The starting design is an 83-residue minibinder that sets a helix and a strand against its target, an epimerase from Bacillota. All structures and binding effects here come from prediction rather than measurement, so treat them as plausible guesses.

Target sequence: MDNYLEEFGKIFIKEVRDRTIDVFDRKTQGLMKSKESQLLFERVNKLNDEQKSLISDIIPQIVDLSIHNMLCLFEEHDEFQIIVGGENIADISDGLSGELYTSDGWIEKFSEQRY

Starting binder sequence: LSLLVEGFSHEELIYFNAFAREVRAKRYPKVRLKRKMARDKDGRPAIVISPMDLGGASDERVAEIIRDVYAEAARRLLYLLSQ

Here is the predicted structure of the unmutated complex.
Amino acid sequence: MDNYLEEFGKIFIKEVRDRTIDVFDRKTQGLMKSKESQLLFERVNKLNDEQKSLISDIIPQIVDLSIHNMLCLFEEHDEFQIIVGGENIADISDGLSGELYTSDGWIEKFSEQRY
Amino acid sequence: LSLLVEGFSHEELIYFNAFAREVRAKRYPKVRLKRKMARDKDGRPAIVISPMDLGGASDERVAEIIRDVYAEAARRLLYLLSQ
Repeated sequence: MDNYLEEFGKIFIKEVRDRTIDVFDRKTQGLMKSKESQLLFERVNKLNDEQKSLISDIIPQIVDLSIHNMLCLFEEHDEFQIIVGGENIADISDGLSGELYTSDGWIEKFSEQRY
Repeated sequence: LSLLVEGFSHEELIYFNAFAREVRAKRYPKVRLKRKMARDKDGRPAIVISPMDLGGASDERVAEIIRDVYAEAARRLLYLLSQ
């Protein structure tokens, strides 16, 4: 059993999935200082609670589809590789594009964010 | 010894892939199977399931295991879609 795949999965979920959801949650709540973020917040703040809830629900769905497509990219294109501990994670995994979802997938195991 | 999983949309194959991983891990922990996103002859999304480590099983036994993993993953996917 090679731990490099699990190590990558933990870090990837935390530093990419959870971080992105957190940043967009803060953007939509008016907690980010940039001009762009404040302009986004002004538009979001005009919405009713149901519309805000819909935005909150969509954010992780976009993130998850995006990271899924990234894993497909590295599975389908040998010329692009993620190497951990000297090994290509697409070779270690029994199906890199299938690592994210369901009860023993990376999201369930490692994410601290909603899904 | 490979099986081509076709006839599902890309989104459906995302869930099939994860279900197949679960079924293999639960039912056949000593056999390793590879699942890889692919395309069928018409360019439509597909998954190829093939052996990765036979775990001491014969080729015939692994072929049976692949078919069982496919059947159960497909059943779980169709159940999910019915909700």

On the binder's first helix, Ile14, Tyr15, Ala18 and Phe19 cover a patch around target Tyr101 and Thr102, with hydrogen bonds from Asn17, Arg21 and Glu22. The binder's second strand runs from target Asp94, in a loop, to target Glu75, in a helix. Each candidate makes substitutions in the reference, the best binder so far, beginning with this one.

## Candidate 1: Y15F

Binder Tyr15 rests against target Tyr101. Is binding weaker or stronger with Y15F?

Neither, by prediction, so the reference stays. Phenylalanine keeps the contact, suggesting that the hydroxyl adds little. Elsewhere, binder Arg32 gains a hydrogen bond to the backbone of target Ile92.

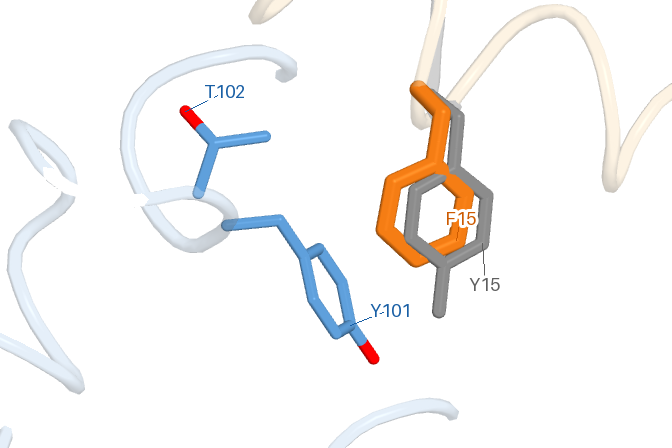
Y15F beside target Tyr101 and Thr102, with the old side chain gray, the new one orange and target residues blue. Dashes in these pictures mark polar contacts in a single prediction; some don't hold up in repeat predictions, and the text doesn't count them.

## Candidate 2: E22P

Binder Glu22 hydrogen-bonds to target Thr102 and Ser103, close to the like-charged Asp104. Should you expect E22P to leave binding intact, or change it?

Expect a large change for the worse. The candidate cannot be placed reliably on the target. Proline cannot make those side-chain bonds and probably distorts the helix too.

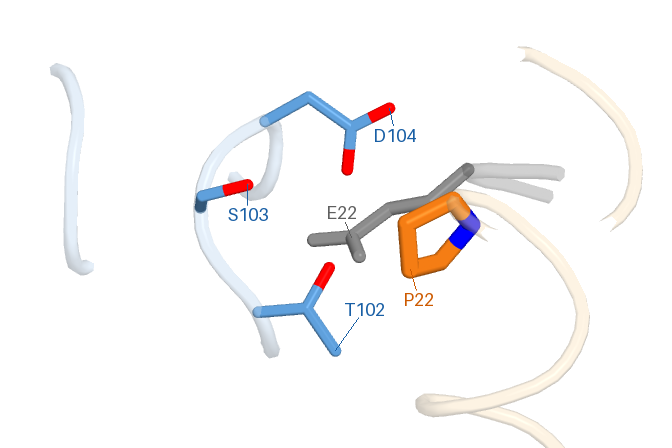
E22P with target Thr102, Ser103 and Asp104.

## Candidate 3: R24W/K36R

Binder Arg24 grazes target Asp94, and Lys36 lies against target Glu75. What does R24W/K36R do to affinity?

It lowers predicted affinity. No dependable bound arrangement emerges, so contacts cannot show which substitution is responsible.

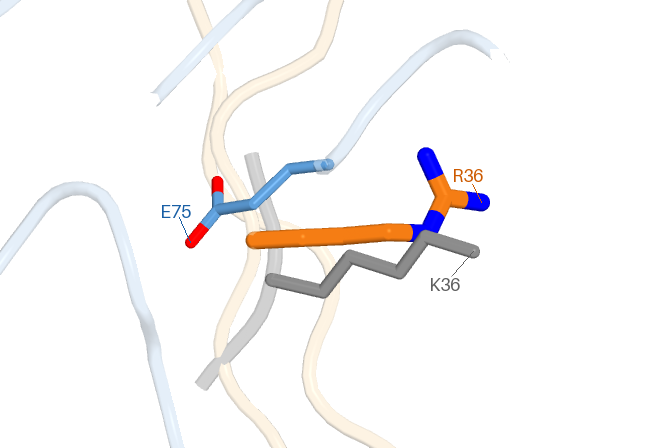
K36R beside target Glu75.

## Candidate 4: I14V/A18S/K36R

Binder Ile14 touches target His68 and Tyr101, Ala18 meets target Tyr101 and Thr102, and Lys36 meets target Glu75. How would binding shift with I14V/A18S/K36R?

It would likely weaken, and the binder's placement becomes uncertain. Smaller valine and polar serine may cover target Tyr101 less well, though K36R could also contribute.

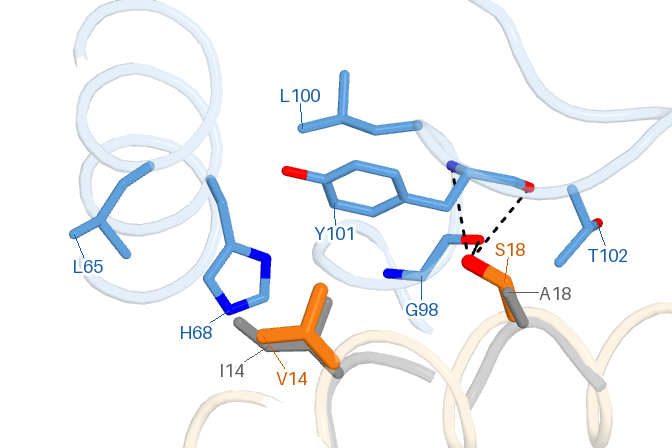
A18S and I14V near target His68, Tyr101 and Thr102.

## Candidate 5: A18I

Binder Ala18 offers a methyl group to target Tyr101 and Thr102. Would ordering A18I give you a better binder?

Yes, a far better one by prediction, and it becomes the reference. Isoleucine meets the same residues and probably fills the space more fully. Binder Arg21 gains salt bridges to target Asp94 and Glu99, and binder His10 bonds to target Asn69, while binder Tyr15 and Phe19 lose their contacts.

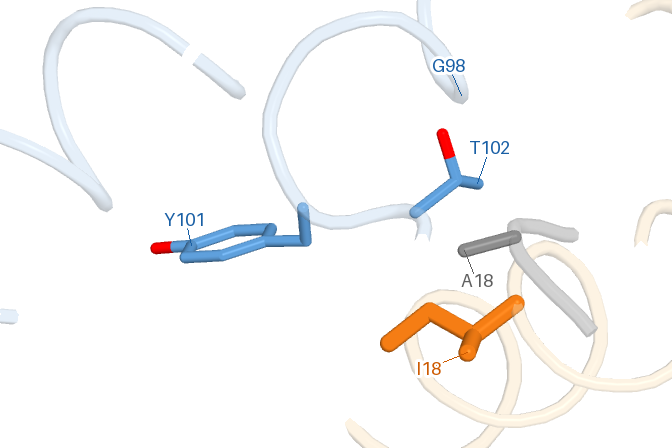
A18I with target Gly98, Tyr101 and Thr102.

## Candidate 6: R32K/M37R

Binder Arg32 brushes target Ile92 and Asp94. Binder Met37 lies against target Cys72, Glu75 and Glu76, its backbone bonded to Glu75. Is binding weaker or stronger with R32K/M37R?

Stronger, by prediction, and both substitutions carry forward. Lys32 makes no lasting contact, while Arg37 keeps methionine's contacts. Positive charge plausibly suits this acidic patch, but neither substitution is tested alone.

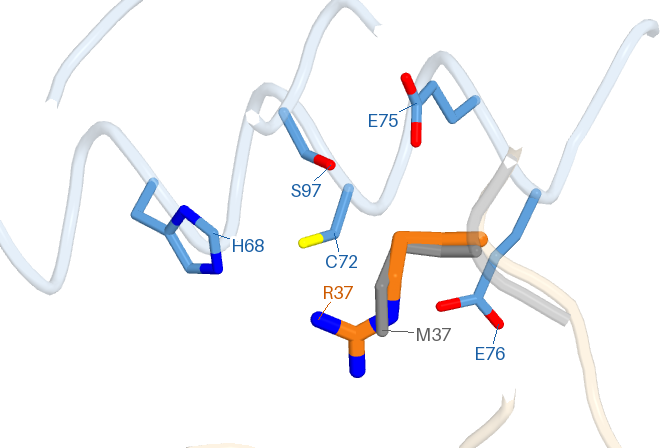
M37R against target Cys72, Glu75 and Glu76.

## Candidate 7: A38I/R39E

Binder Ala38 skims target Glu76, with which binder Arg39 forms a salt bridge. Should you expect A38I/R39E to preserve binding, or change it?

Expect much weaker binding. The complex is too uncertain to inspect, but reversing the charge beside target Glu76 could turn attraction into repulsion.

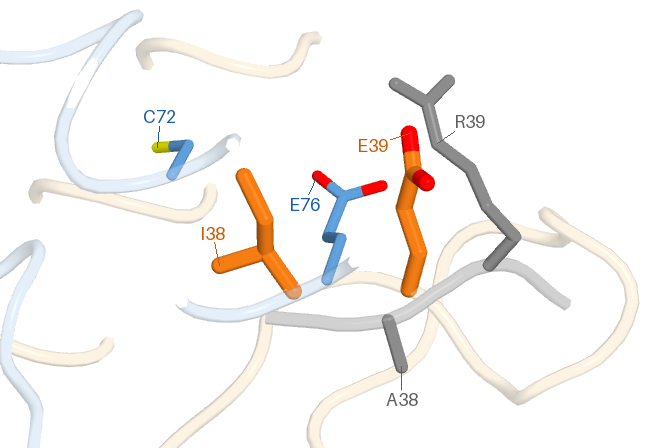
R39E and A38I laid onto the earlier design's pose, near target Cys72 and Glu76.

## Candidate 8: R37S/R39E

Binder Arg37 covers target Cys72, Glu75 and Glu76, and Arg39 pairs with that same Glu76. What does R37S/R39E do to affinity?

It lowers predicted affinity sharply. Ser37 keeps the contacts and adds a hydrogen bond to target Glu75, but Glu39 loses the salt bridge. Less positive charge over these glutamates is a likely cause.

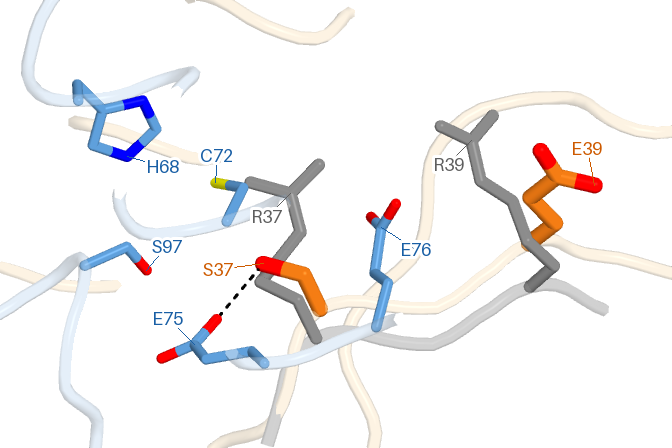
R37S and R39E near target Cys72, Glu75 and Glu76.

## Candidate 9: L33N/A38L/M52F

Binder Leu33 and Ala38 lightly touch target Asp94 and Glu76, respectively, and Met52 rests on target Asp94. How would binding shift with L33N/A38L/M52F?

It would likely weaken greatly, with no trustworthy placement. Polar asparagine might unsettle the strand, or rigid phenylalanine might crowd the target loop.

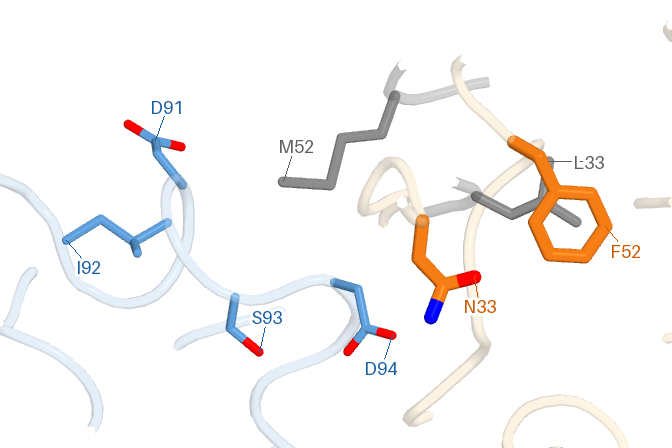
M52F and L33N laid onto the earlier design's pose, beside target Asp91 through Asp94.

## Candidate 10: N17E/I18M

Binder Asn17 hydrogen-bonds to target Ser97, and Ile18 sits on target Tyr101 and Thr102. Would ordering N17E/I18M give you a better binder?

No, it is predicted to be far worse. Glu17 loses the bond and brings negative charge toward an acidic surface. Met18 keeps its neighbors but may fit less snugly than branched isoleucine. Either could account for the drop.

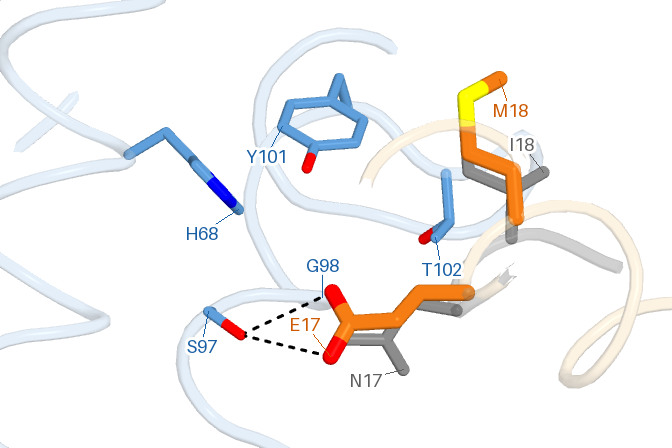
N17E and I18M with target Ser97, Tyr101 and Thr102.

## Candidate 11: I18Y/R39A

Binder Ile18 contacts target Tyr101 and Thr102, while Arg39 bridges to target Glu76. Is binding weaker or stronger with I18Y/R39A?

Much weaker, by prediction, with no clear way to dock. Tyrosine may be too bulky here, and alanine cannot supply the salt bridge.

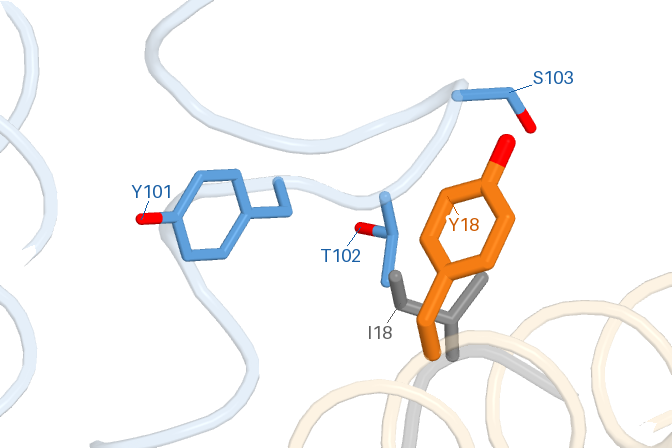
I18Y beside target Tyr101, Thr102 and Ser103.

## Candidate 12: R24Y

Binder Arg24 has no persistent target contact in the reference. Should you expect R24Y to leave binding intact, or change it?

Expect a large change for the worse. The bound arrangement becomes uncertain, and the contacts do not explain why.

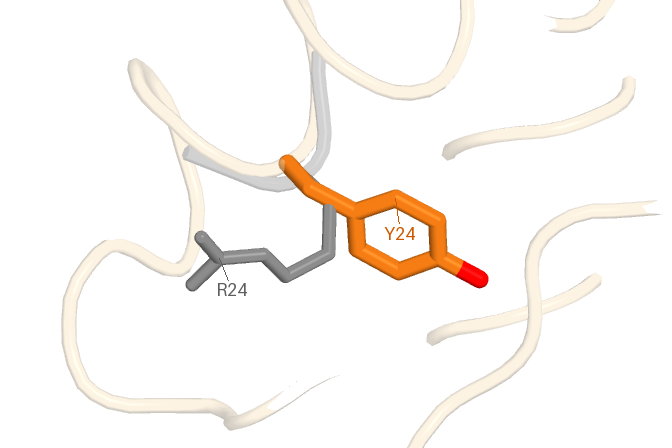
R24Y laid onto the earlier design's pose, with no target residue close enough to draw.

## Candidate 13: K34R/R35K

Binder Lys34 bonds to the backbone of target Ala90 and Ser93. Binder Arg35 holds target Asp94 through a backbone hydrogen bond and a salt bridge. What does K34R/R35K do to affinity?

It greatly lowers predicted affinity and leaves the placement in doubt. Charge is conserved, so side-chain length and hydrogen-bond geometry probably matter along this loop.

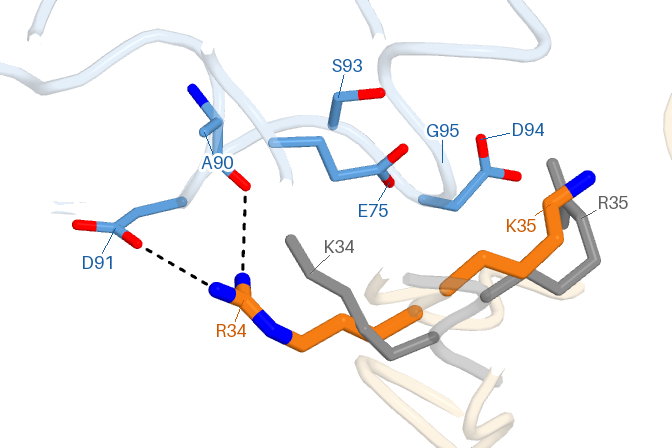
K34R and R35K near target Ala90, Ser93 and Asp94.

## Candidate 14: R35K/R39Q

Binder Arg35 and Arg39 form salt bridges with target Asp94 and Glu76, respectively. How would binding shift with R35K/R39Q?

It would likely weaken a great deal, and no reliable complex emerges. Lysine may not reproduce arginine's reach, and neutral glutamine cannot form a salt bridge.

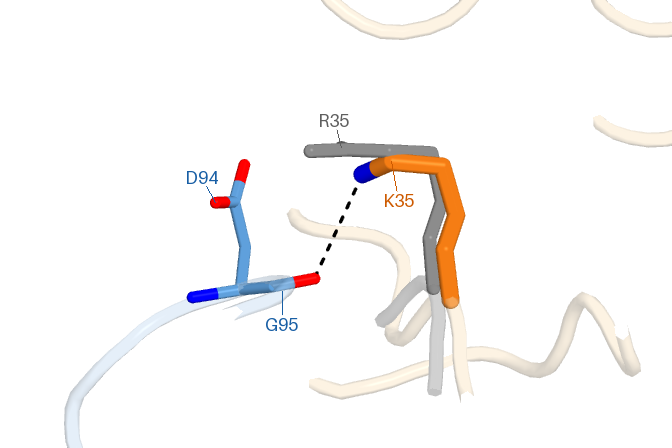
R35K beside target Asp94 and Gly95.

## Candidate 15: R35F/M52L/I66V

Binder Arg35 and Met52 both engage target Asp94, while Ile66, on the binder's second helix, has no regular contact. Would ordering R35F/M52L/I66V give you a better binder?

No, a far worse one by prediction. Phe35 keeps the backbone bond and Leu52 the packing, but the salt bridge at position 35 goes. Binder Arg21 also loses its bridges to target Glu99 and Asp104. Lost charge pairing is a plausible cause.

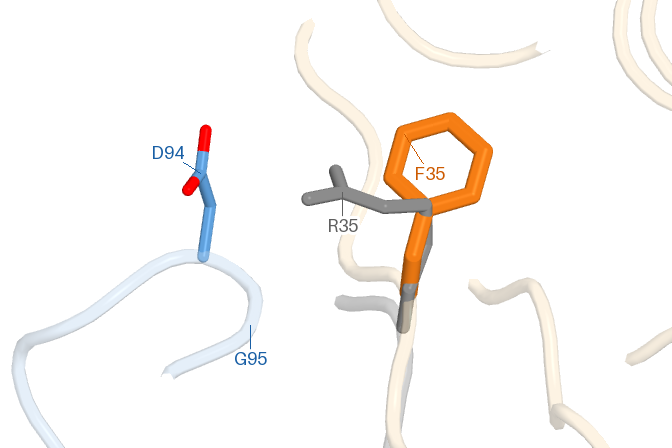
R35F beside target Asp94 and Gly95.

## Candidate 16: A25K

Binder Ala25 makes no consistent contact with the target. Is binding weaker or stronger with A25K?

Neither, by prediction, so the reference stays. Lys25 forms a salt bridge with target Asp104, but competition from water may offset its benefit.

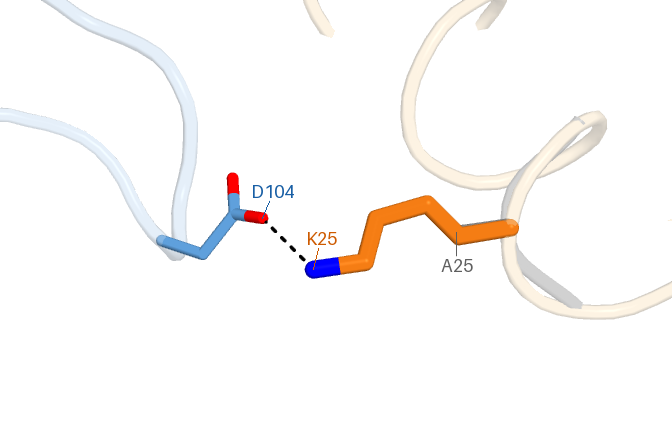
A25K beside target Asp104.

## Candidate 17: I14V/N17D/R37E

Binder Ile14 touches target His68 and Tyr101, Asn17 bonds to target Ser97, and Arg37 covers target Cys72, Glu75 and Glu76. Should you expect I14V/N17D/R37E to preserve binding, or change it?

Expect a steep decline. Val14 loses target His68, Asp17 loses the hydrogen bond, and Glu37 gives up its backbone bond while sitting near target Glu75 and Glu76. Repulsion probably compounds the lost contacts.

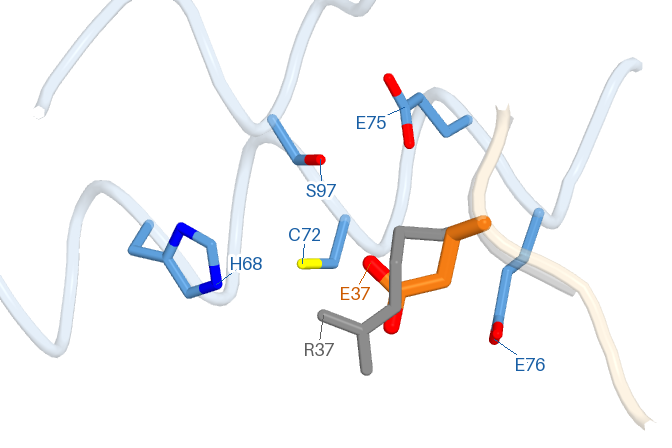
R37E near target Cys72, Glu75 and Glu76.

## Candidate 18: R24Y/A25K/A38V

Binder Arg24 and Ala25 lack stable contacts, and Ala38 only grazes target Glu76. What does R24Y/A25K/A38V do to affinity?

It raises predicted affinity, and all three substitutions are kept. Tyr24 rests on and hydrogen-bonds to target Asp94, Lys25 bridges to target Asp104, and Val38 still only grazes target Glu76. Binder Asn17 loses its bond to target Ser97. Alone, R24Y is predicted to be very harmful and A25K neutral, so the gain may depend on the combination, though A38V is never isolated.

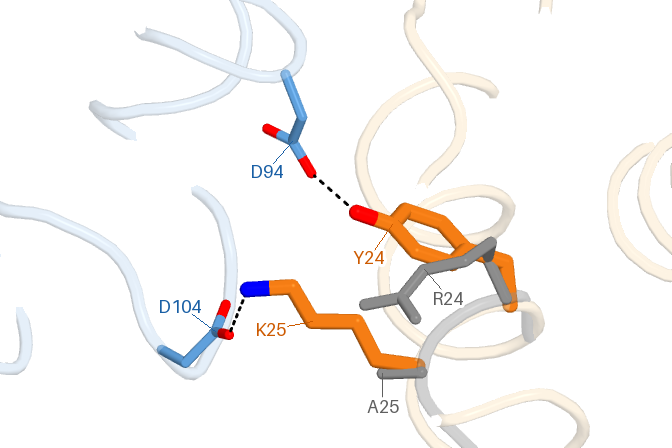
R24Y and A25K with target Asp94 and Asp104.

## What this target wants

Candidate 18 is the overall best. It carries A18I/R24Y/A25K/R32K/M37R/A38V and is predicted to bind far better than the start, with a confidently modelled interface.

Final binder sequence: LSLLVEGFSHEELIYFNIFAREVYKKRYPKVKLKRKRVRDKDGRPAIVISPMDLGGASDERVAEIIRDVYAEAARRLLYLLSQ

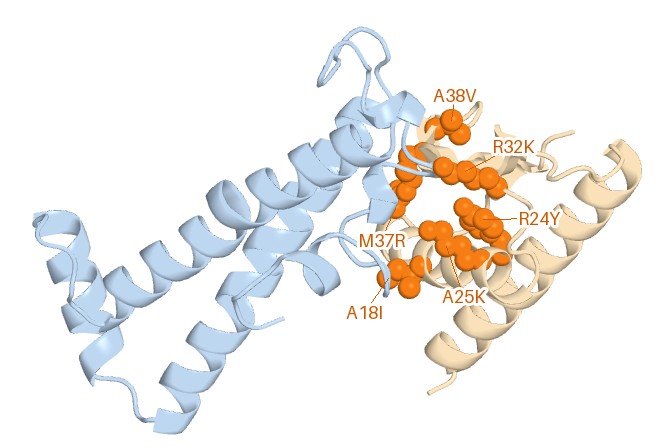
The whole final complex, with the target pale blue, the binder pale orange and side chains that differ from the start as orange spheres.

The predictions favor branched nonpolar side chains over target Tyr101, supplied by binder Ile14 and Ile18. A18I is the only gain traced to a single substitution.

Around that patch, they favor positive charge facing the target's acidic residues. Binder Arg21 reaches target Asp94, Glu99 and Asp104, while binder Arg37 and Arg39 face the region of target Glu75 and Glu76. Target Asp94 is a hub, held by the backbone and side chain of binder Arg35 and flanked by binder Lys34 and Met52. Binder Tyr24 joins them, but is favored only in the company of Lys25 and Val38.

The predictions argue against proline at binder position 22. With less certainty, because these substitutions come in groups, they also disfavor acidic residues at 17, 37 and 39, methionine or tyrosine at 18, and replacing Arg35 or Arg39. Conserving a charge or adding a salt bridge does not ensure a predicted gain, since the side chain apparently needs a suitable shape and reach as well.